Designing a nanobody against an Oceanospirillaceae nucleotidyl transferase domain protein

An aspartate in a loop, with a leucine on one side and an arginine on the other, marks this site on a polymerase nucleotidyl transferase domain-containing protein from Oceanospirillaceae. Nearby helices supply much of the remaining surface. The binder is a nanobody with three binding loops, CDR1, CDR2 and CDR3. All the structures and binding outcomes here come from computation, and none has been measured.

Target sequence, possibly one domain of the protein: MTEDRLMLTLIEHNRSRIIDACQQFQVQRLSLFGSAATDQFNEQASDIDLLVEFNAQLKPTEYSACYFGLLSHLEVLLDRDIDLLTRSSLKNPYLKASIESTQQVLFDAA

Starting nanobody: QVQLVESGGGVVQTGDSLMLSCTVSGHIFEIMSAGWFRQTPRKQREFVAAITGYRGKTIYGNSVKGRFTVSRDNAKNMVYLRMNSLKPEDTAVYFCAVIYGGAGYVFPERFYDYWGQGTQVTVSS

Computed backbone of the complex, before any changes:
């Protein structure tokens, strides 16, 4: 079984718990992206790459609490290191294009 | 389908050691966390120990910390509970349980999705 299939299995079996976490930490949208699409899950094969967008009305102190709360919660929930990238940190056009071509939306508050 | 079978239970004396095993059927055991619980007829099911799949982190219930050790062998799809310095109050049916990811190793039994049928441990005075 490829590492991508293991990761997707892990996420799918925990989908409701991921949704609950997103609601708890005021997430607007959460997506899976990155090397998850390849057999070349890196030497640190534990990393899960997520893109997060929080409720736009959060104050800075609330934003920090939601960010670290979500990160901490998901690392425990999925038993994996998580790279939690915010939309505001997407300044590199090549990274942005890679994310847009590979992302899978896990939660959307819409 | 995930199925779990516990083994290694039996009757032992106070102070003895015993090792329980749990065989987990399935091809992706390495991303599962495993927990051990125990049940007596008149009490709620008690958390005993847990171990995560990826990071191998362990957590123990207060009544067994220092006496019990949980471990796993991913190549054999097995989880172990080594019980040292057994006491009569350790008498119970012991269950293993698993879940994908880490949600269950810290939390009560309601987070574990798959359970074995249990194995009896009886500790005589």

Residues are numbered sequentially along each chain, without an antibody numbering scheme. Each variant mutates the working design, the best nanobody so far, and is compared with it.

Q: Gly101 in CDR3 lightly touches the target's Leu10, Asn14, Leu77, Leu78 and Asp79. What does G101V do?

A: Predicted affinity is lower, and the variant has no reliable bound pose. With target residues so close around it, this position may lack room for a branched side chain. Gly101 stays.

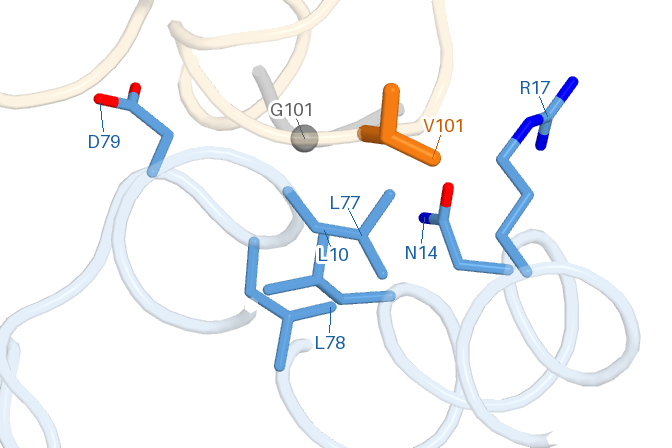
G101V laid onto the earlier pose near Leu10, Asn14 and Leu77, with the old side chain gray, the new one orange and target residues blue. Only one of the repeated predictions is pictured each time, with dashes for its possible hydrogen bonds; only those that persist from model to model count as bonds in the text.

Q: Ile28 in CDR1 rests against the target's Met1 and Leu6. How does I28E fare?

A: It is predicted to be beneficial and enters the working design. Glu28 only brushes target Leu6 and Thr9, so the contacts do not explain the gain. This may be an exposed edge where a polar side chain sits comfortably.

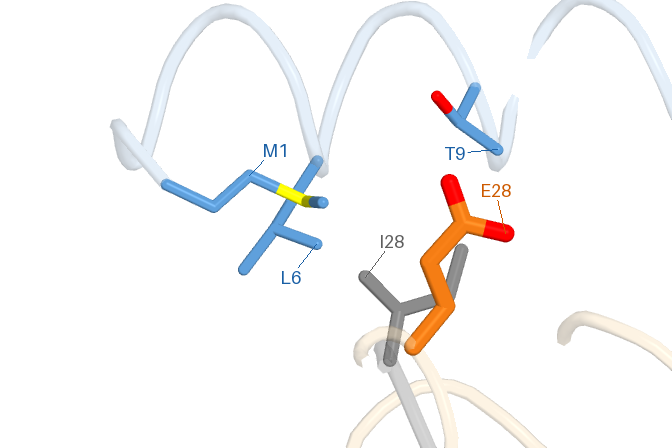
I28E with target Met1, Leu6 and Thr9.

Q: Tyr54 in CDR2 lies against the target's Arg80 and hydrogen bonds through its backbone to Asp79. What follows from Y54R?

A: The mutation is expected to enhance affinity and is carried forward. Arg54 keeps both contacts and adds salt bridges to target Glu3 and Asp47. Reaching these acids probably outweighs the cost of placing a positive charge beside Arg80.

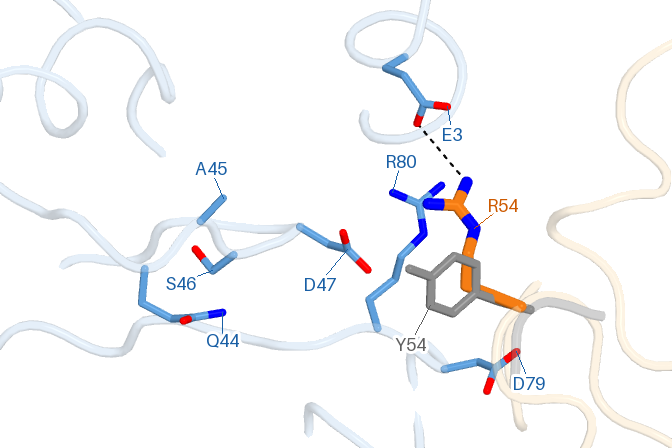
Y54R with target Glu3, Asp47, Asp79 and Arg80.

Q: Met32 in CDR1 has no lasting target contact, while Arg54 makes the contacts just described. Its CDR2 neighbor Arg55 forms salt bridges with the target's Glu75 and Asp81, packs against Glu75 and Asp79, and hydrogen bonds to Asp79 and the Arg80 backbone. What about M32K/R54Y/R55G?

A: This is a far poorer predicted binder, with no dependable pose, and it is dropped. Removing both arginines gives up their pairing with the target's acids, a plausible cause, although the three mutations cannot be judged separately here.

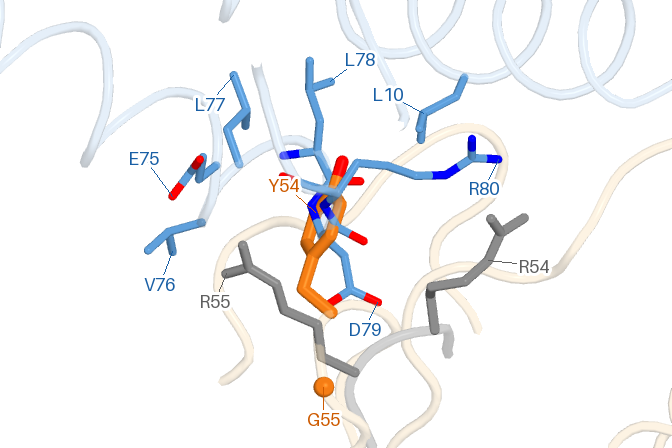
R54Y and R55G laid onto the earlier pose near target Glu75, Asp79 and Arg80.

Q: Tyr105 in CDR3 packs against the target's Val76. What is the effect of Y105L?

A: Predicted affinity is much lower, and no convincing complex emerges. Leucine is also hydrophobic, but the broad, flat ring may cover Val76 or support the loop in a way it cannot match. The tyrosine remains.

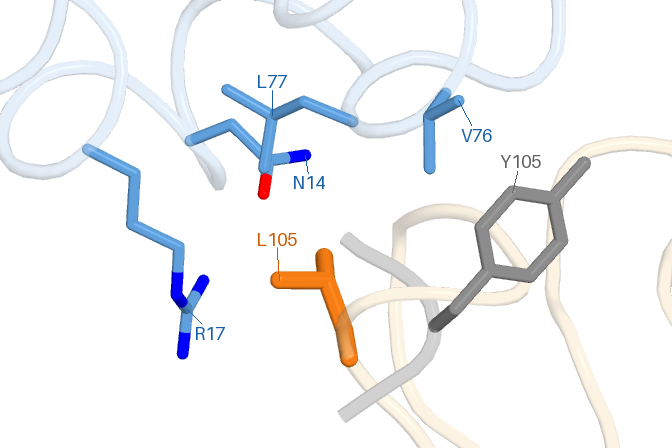
Y105L laid onto the earlier pose near target Val76 and Leu77.

Q: Val106, also in CDR3, has no consistent contact with the target. How does V106Y compare?

A: It is predicted to be highly damaging and is set aside. Tyr106 just grazes target Val76, while the binder loses both the packing of Tyr105 on Val76 and the backbone hydrogen bond from Arg55 to Asp79. The larger ring seems to displace contacts that were already in place.

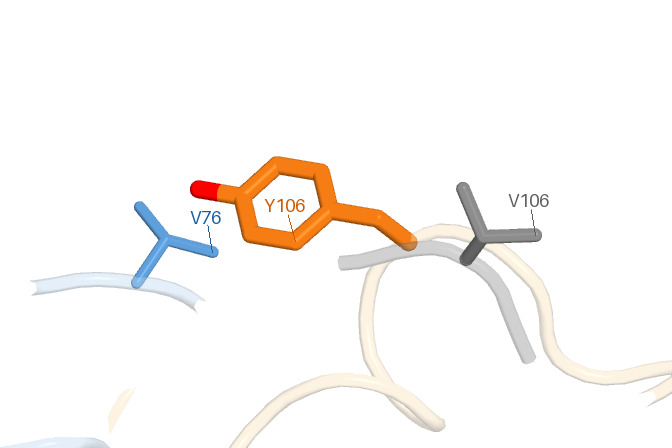
V106Y with target Val76.

Q: Lys57 in CDR2 makes no regular target contact. What does K57R bring?

A: The variant is a poorer predicted binder, so lysine stays. Arg57 carries the same charge and does not engage the target either, which leaves the decline unexplained by contacts.

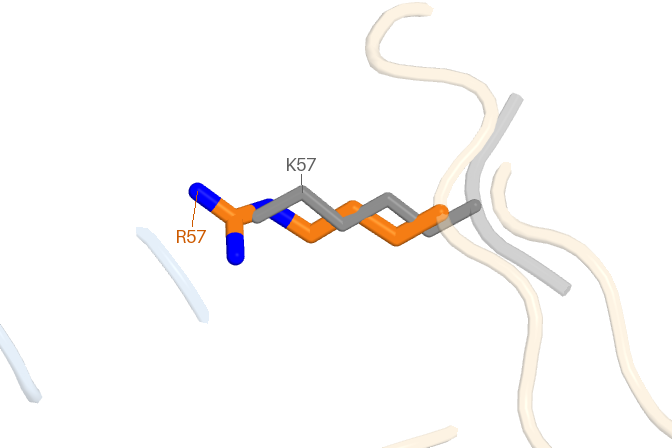
K57R, with no target residue near enough to be drawn.

Q: Arg55 pairs with the target's Glu75 and Asp81 and also contacts Asp79 and the Arg80 backbone. What happens with R55Y?

A: It is predicted to be neutral, and the working design keeps Arg55. Tyr55 lies against target Asp79 and Arg80 and hydrogen bonds to Asp81, including its backbone. Elsewhere, binder Glu30 gains a backbone hydrogen bond to Arg80, and Arg54 loses its salt bridge to Glu3. The new packing and hydrogen bonds apparently offset the lost charge pairs.

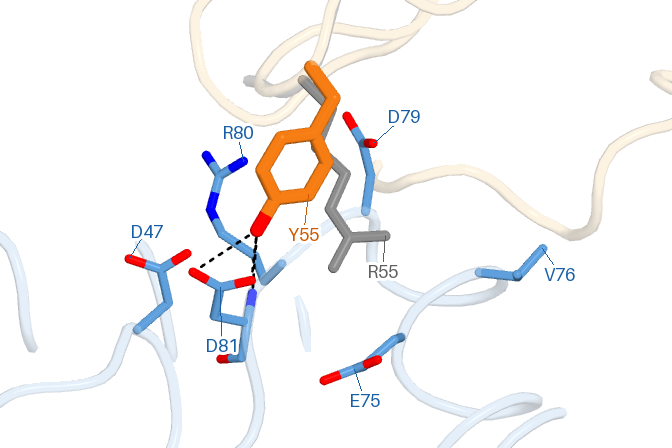
R55Y with target Glu75, Asp79, Arg80 and Asp81.

Q: Thr52 in CDR2 sits against the target's Asp79. How does T52K turn out?

A: It is expected to reduce affinity sharply, gives no trustworthy pose and is discarded. Lysine complements aspartate in charge, but its long side chain probably cannot fit where the compact threonine already touches the target.

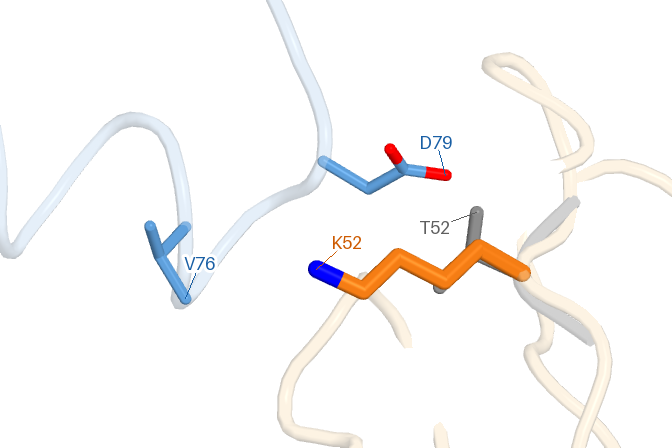
T52K with target Val76 and Asp79.

Q: Gly101 still makes light contact with the target's Leu10, Asn14 and Leu77 through Asp79. What comes of G101N?

A: The mutation is predicted to be strongly deleterious, with no well-defined pose, and is not kept. Both a polar and a hydrophobic replacement have now lost ground, suggesting that space or backbone shape matters more here than polarity.

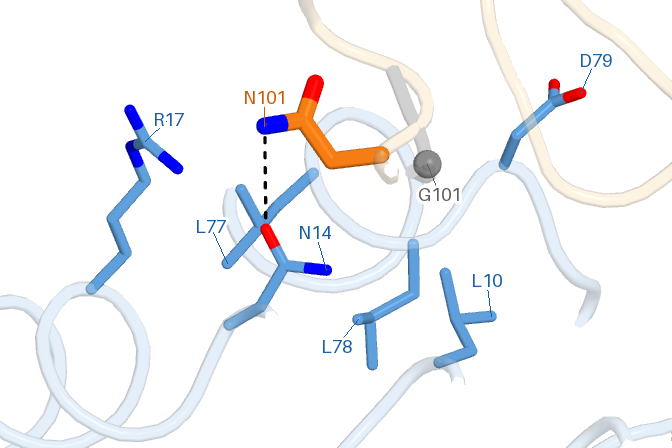
G101N with target Leu10, Asn14, Leu77, Leu78 and Asp79.

Q: Gly102 in CDR3 forms a backbone-to-backbone hydrogen bond with the target's Leu77. What does G102A do?

A: Predicted affinity falls steeply, and the complex cannot be modelled with confidence. That bond requires the main chains to approach closely. Even a methyl group may obstruct them or disfavor a bend that glycine adopts easily. Gly102 is retained.

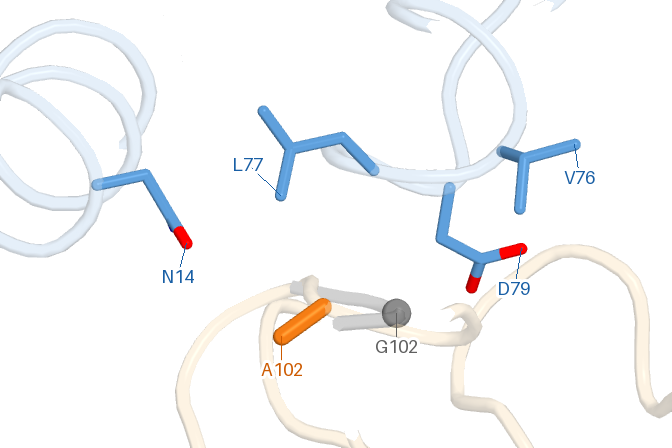
G102A with target Asn14, Val76, Leu77 and Asp79.

Q: Glu30 in CDR1 packs against the target's Leu6, close to the like charge of Glu3. How does E30D fare?

A: Predicted affinity is lower, so glutamate stays. Asp30 makes only a glancing contact with target Arg80. Being one methylene shorter, it probably cannot lie along Leu6 as glutamate does.

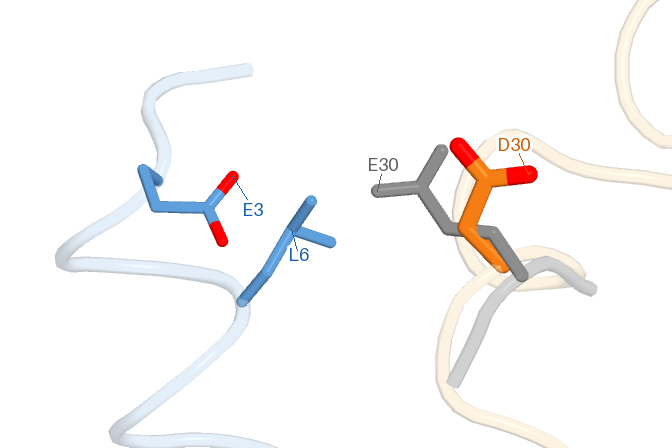
E30D with target Glu3 and Leu6.

Q: Gly53 in CDR2 hydrogen bonds through its backbone to the target's Asp79, Arg55 pairs with Glu75 and Asp81, and Arg110 in CDR3 has no stable target contact. What is the result of G53P/R55Y/R110G?

A: The combination is predicted to be advantageous and becomes the working design. Pro53 packs against Asp79 in place of the hydrogen bond. Tyr55 rests on Asp79 and Arg80, with a backbone hydrogen bond to Asp79 and a hydrogen bond to Asp81. Gly110 stays clear of the target, but elsewhere in CDR3, Ala103 and Phe107 now pack on target Arg17, and Val106 on Val76.

Proline may stiffen CDR2, and glycine may let CDR3 settle closer. Since R55Y alone was neutral in the prediction, the gain presumably needs at least one of the other mutations, but neither is isolated.

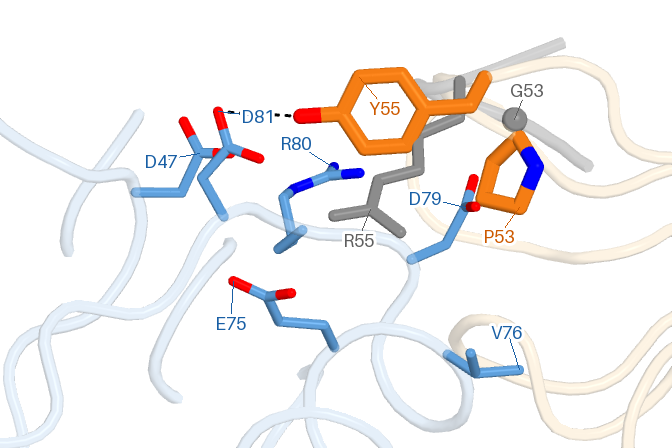
R55Y and G53P with target Glu75, Asp79, Arg80 and Asp81.

Q: Phe111 in CDR3 has only a faint contact with the target's Arg17. What about F111E?

A: This is a better predicted binder, and the mutation is adopted. Glu111 likewise just skims Arg17, with no salt bridge, so direct contacts offer little explanation. A negative charge in the neighborhood of the arginine may help at longer range.

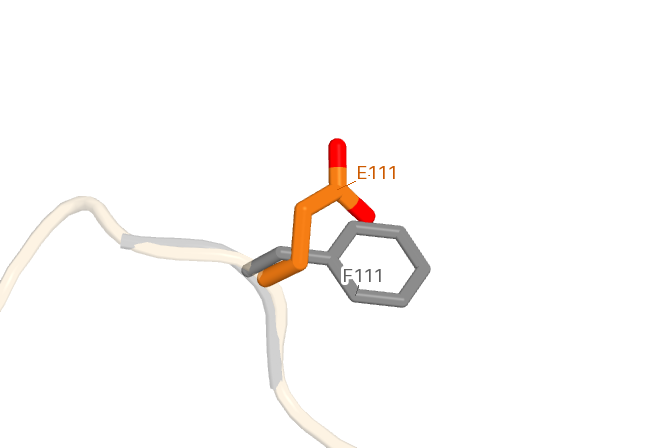
F111E, with no target residue near enough to be drawn.

Q: Ile31 in CDR1 packs against the target's Leu6, Thr9 and Leu10. What follows from I31E?

A: It is predicted to be severely damaging and is not adopted. Glu31 keeps Leu6 and forms a salt bridge with target Arg80, and Tyr55 gains a hydrogen bond to the Arg80 backbone. However, Glu31 leaves Thr9 and Leu10 and sits near the like charge of Glu3, while binder Glu30 loses Leu6 and Thr52 loses Asp79. The new polar contacts seem a poor exchange for covering this largely hydrophobic patch.

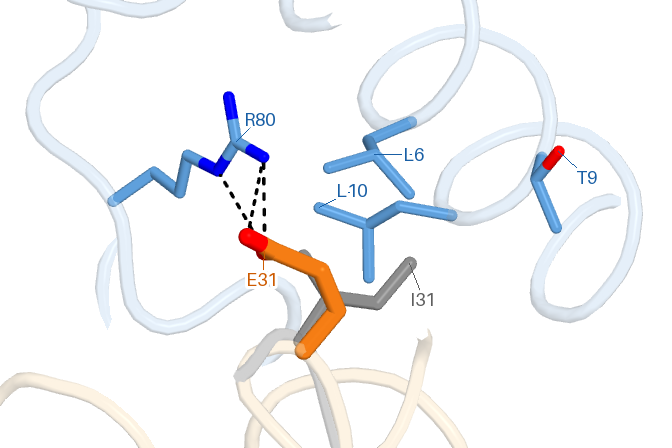
I31E with target Leu6, Thr9, Leu10 and Arg80.

Q: Ile31 covers the target's Leu6, Thr9 and Leu10, Gly101 brushes Leu10, Asn14 and Leu77 through Asp79, and Tyr105 rests on Val76. How does I31L/G101A/Y105L compare?

A: Predicted affinity is far lower, and all three mutations are left behind. Leu31 keeps Leu6 and Thr9 but misses Leu10, Ala101 grazes Asn14, Arg17 and Leu77, and Leu105 still meets Val76. Binder Glu111 gains a salt bridge to Arg17, but packing is lost between Glu30 and Leu6, Tyr100 and Thr9, and Val106 and Val76. These modest changes together appear to loosen the fit, though the share of each is unclear.

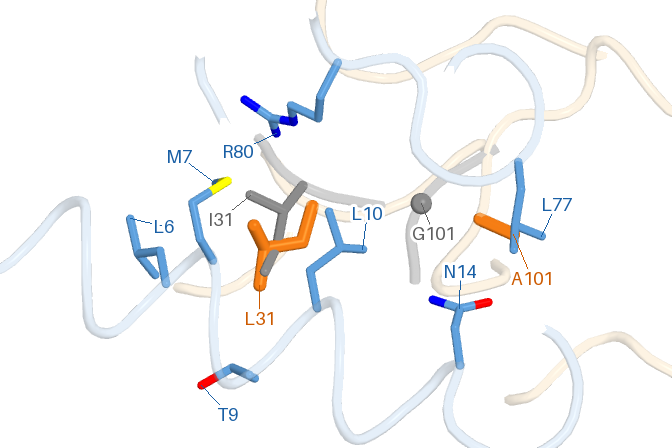
I31L and G101A with target Leu6, Thr9, Leu10, Asn14 and Leu77.

Q: Glu28 now lies against the target's Met1, while Ile31 and Gly101 keep their contacts around Leu10. What does E28Y/I31V/G101S do?

A: The set is expected to reduce affinity greatly, yields no credible pose and is dropped. Valine may cover less of the leucine patch, and serine may crowd position 101, but no single mutation can be blamed.

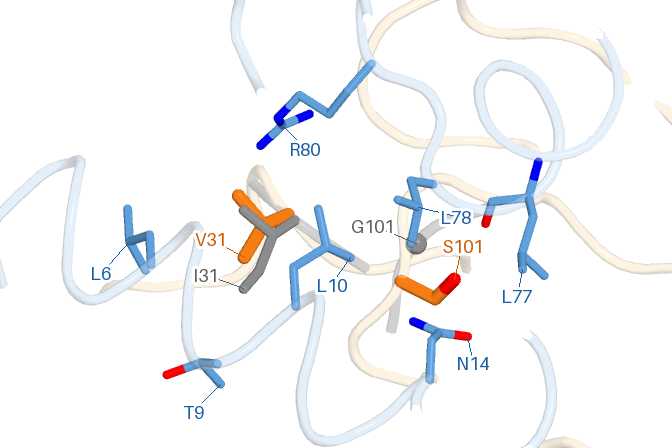
I31V and G101S laid onto the earlier pose near target Leu6, Leu10, Asn14 and Leu77.

Q: Gly101 lightly touches the target's Leu10, Asn14, Leu77, Leu78 and Asp79. What happens with G101A alone?

A: It is predicted to be deleterious, so glycine stays. Ala101 brushes Leu10, Asn14, Arg17 and Leu77 but no longer Leu78 or Asp79, as though even a methyl group shifts the loop. The decline is smaller than with I31L/G101A/Y105L, suggesting that one or both leucines added to that loss.

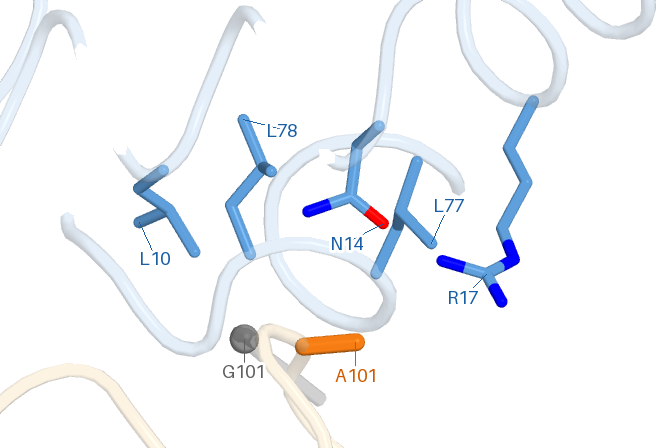
G101A with target Leu10, Asn14, Arg17, Leu77 and Leu78.

The best design overall carries I28E/G53P/Y54R/R55Y/R110G/F111E. It is a far better predicted binder than the starting nanobody, and its interface is modelled with confidence.

Final nanobody: QVQLVESGGGVVQTGDSLMLSCTVSGHEFEIMSAGWFRQTPRKQREFVAAITPRYGKTIYGNSVKGRFTVSRDNAKNMVYLRMNSLKPEDTAVYFCAVIYGGAGYVFPEGEYDYWGQGTQVTVSS

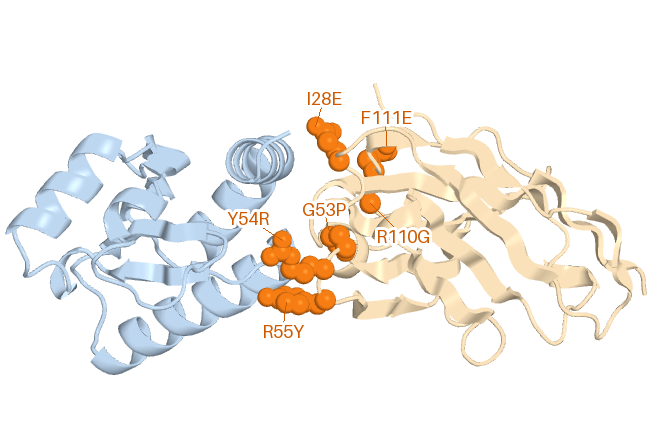
The whole final complex, with the target pale blue, the binder pale orange and side chains that differ from the start as orange spheres.

Around the target's Asp79, the predictions favor a closely fitted CDR2. A compact Thr52 and Pro53 sit against the aspartate, and the backbones of residues 54 and 55 hydrogen bond to it. Position 54 suits an arginine that reaches target Glu3 and Asp47, while position 55 accepts arginine or tyrosine facing Asp81.

On the helices, they favor hydrophobic Ile31 over target Leu6, Thr9 and Leu10, with glutamates at binder positions 28 and 30. In CDR3 they favor glycines at 101 and 102 beside target Leu77, aromatic Tyr105 and the smaller Val106 on Val76, and glutamate at 111. Binder Tyr100, against target Thr9, His13 and Asn14, and Ala103 and Phe107, against Arg17, also carry the modelled interface, although no variant changes them.

The predictions argue against adding a side chain at 101 or 102, enlarging 52 or 106, shortening Glu30 or replacing the ring at 105 with leucine. They also disfavor charge at 31, even when it gains a salt bridge.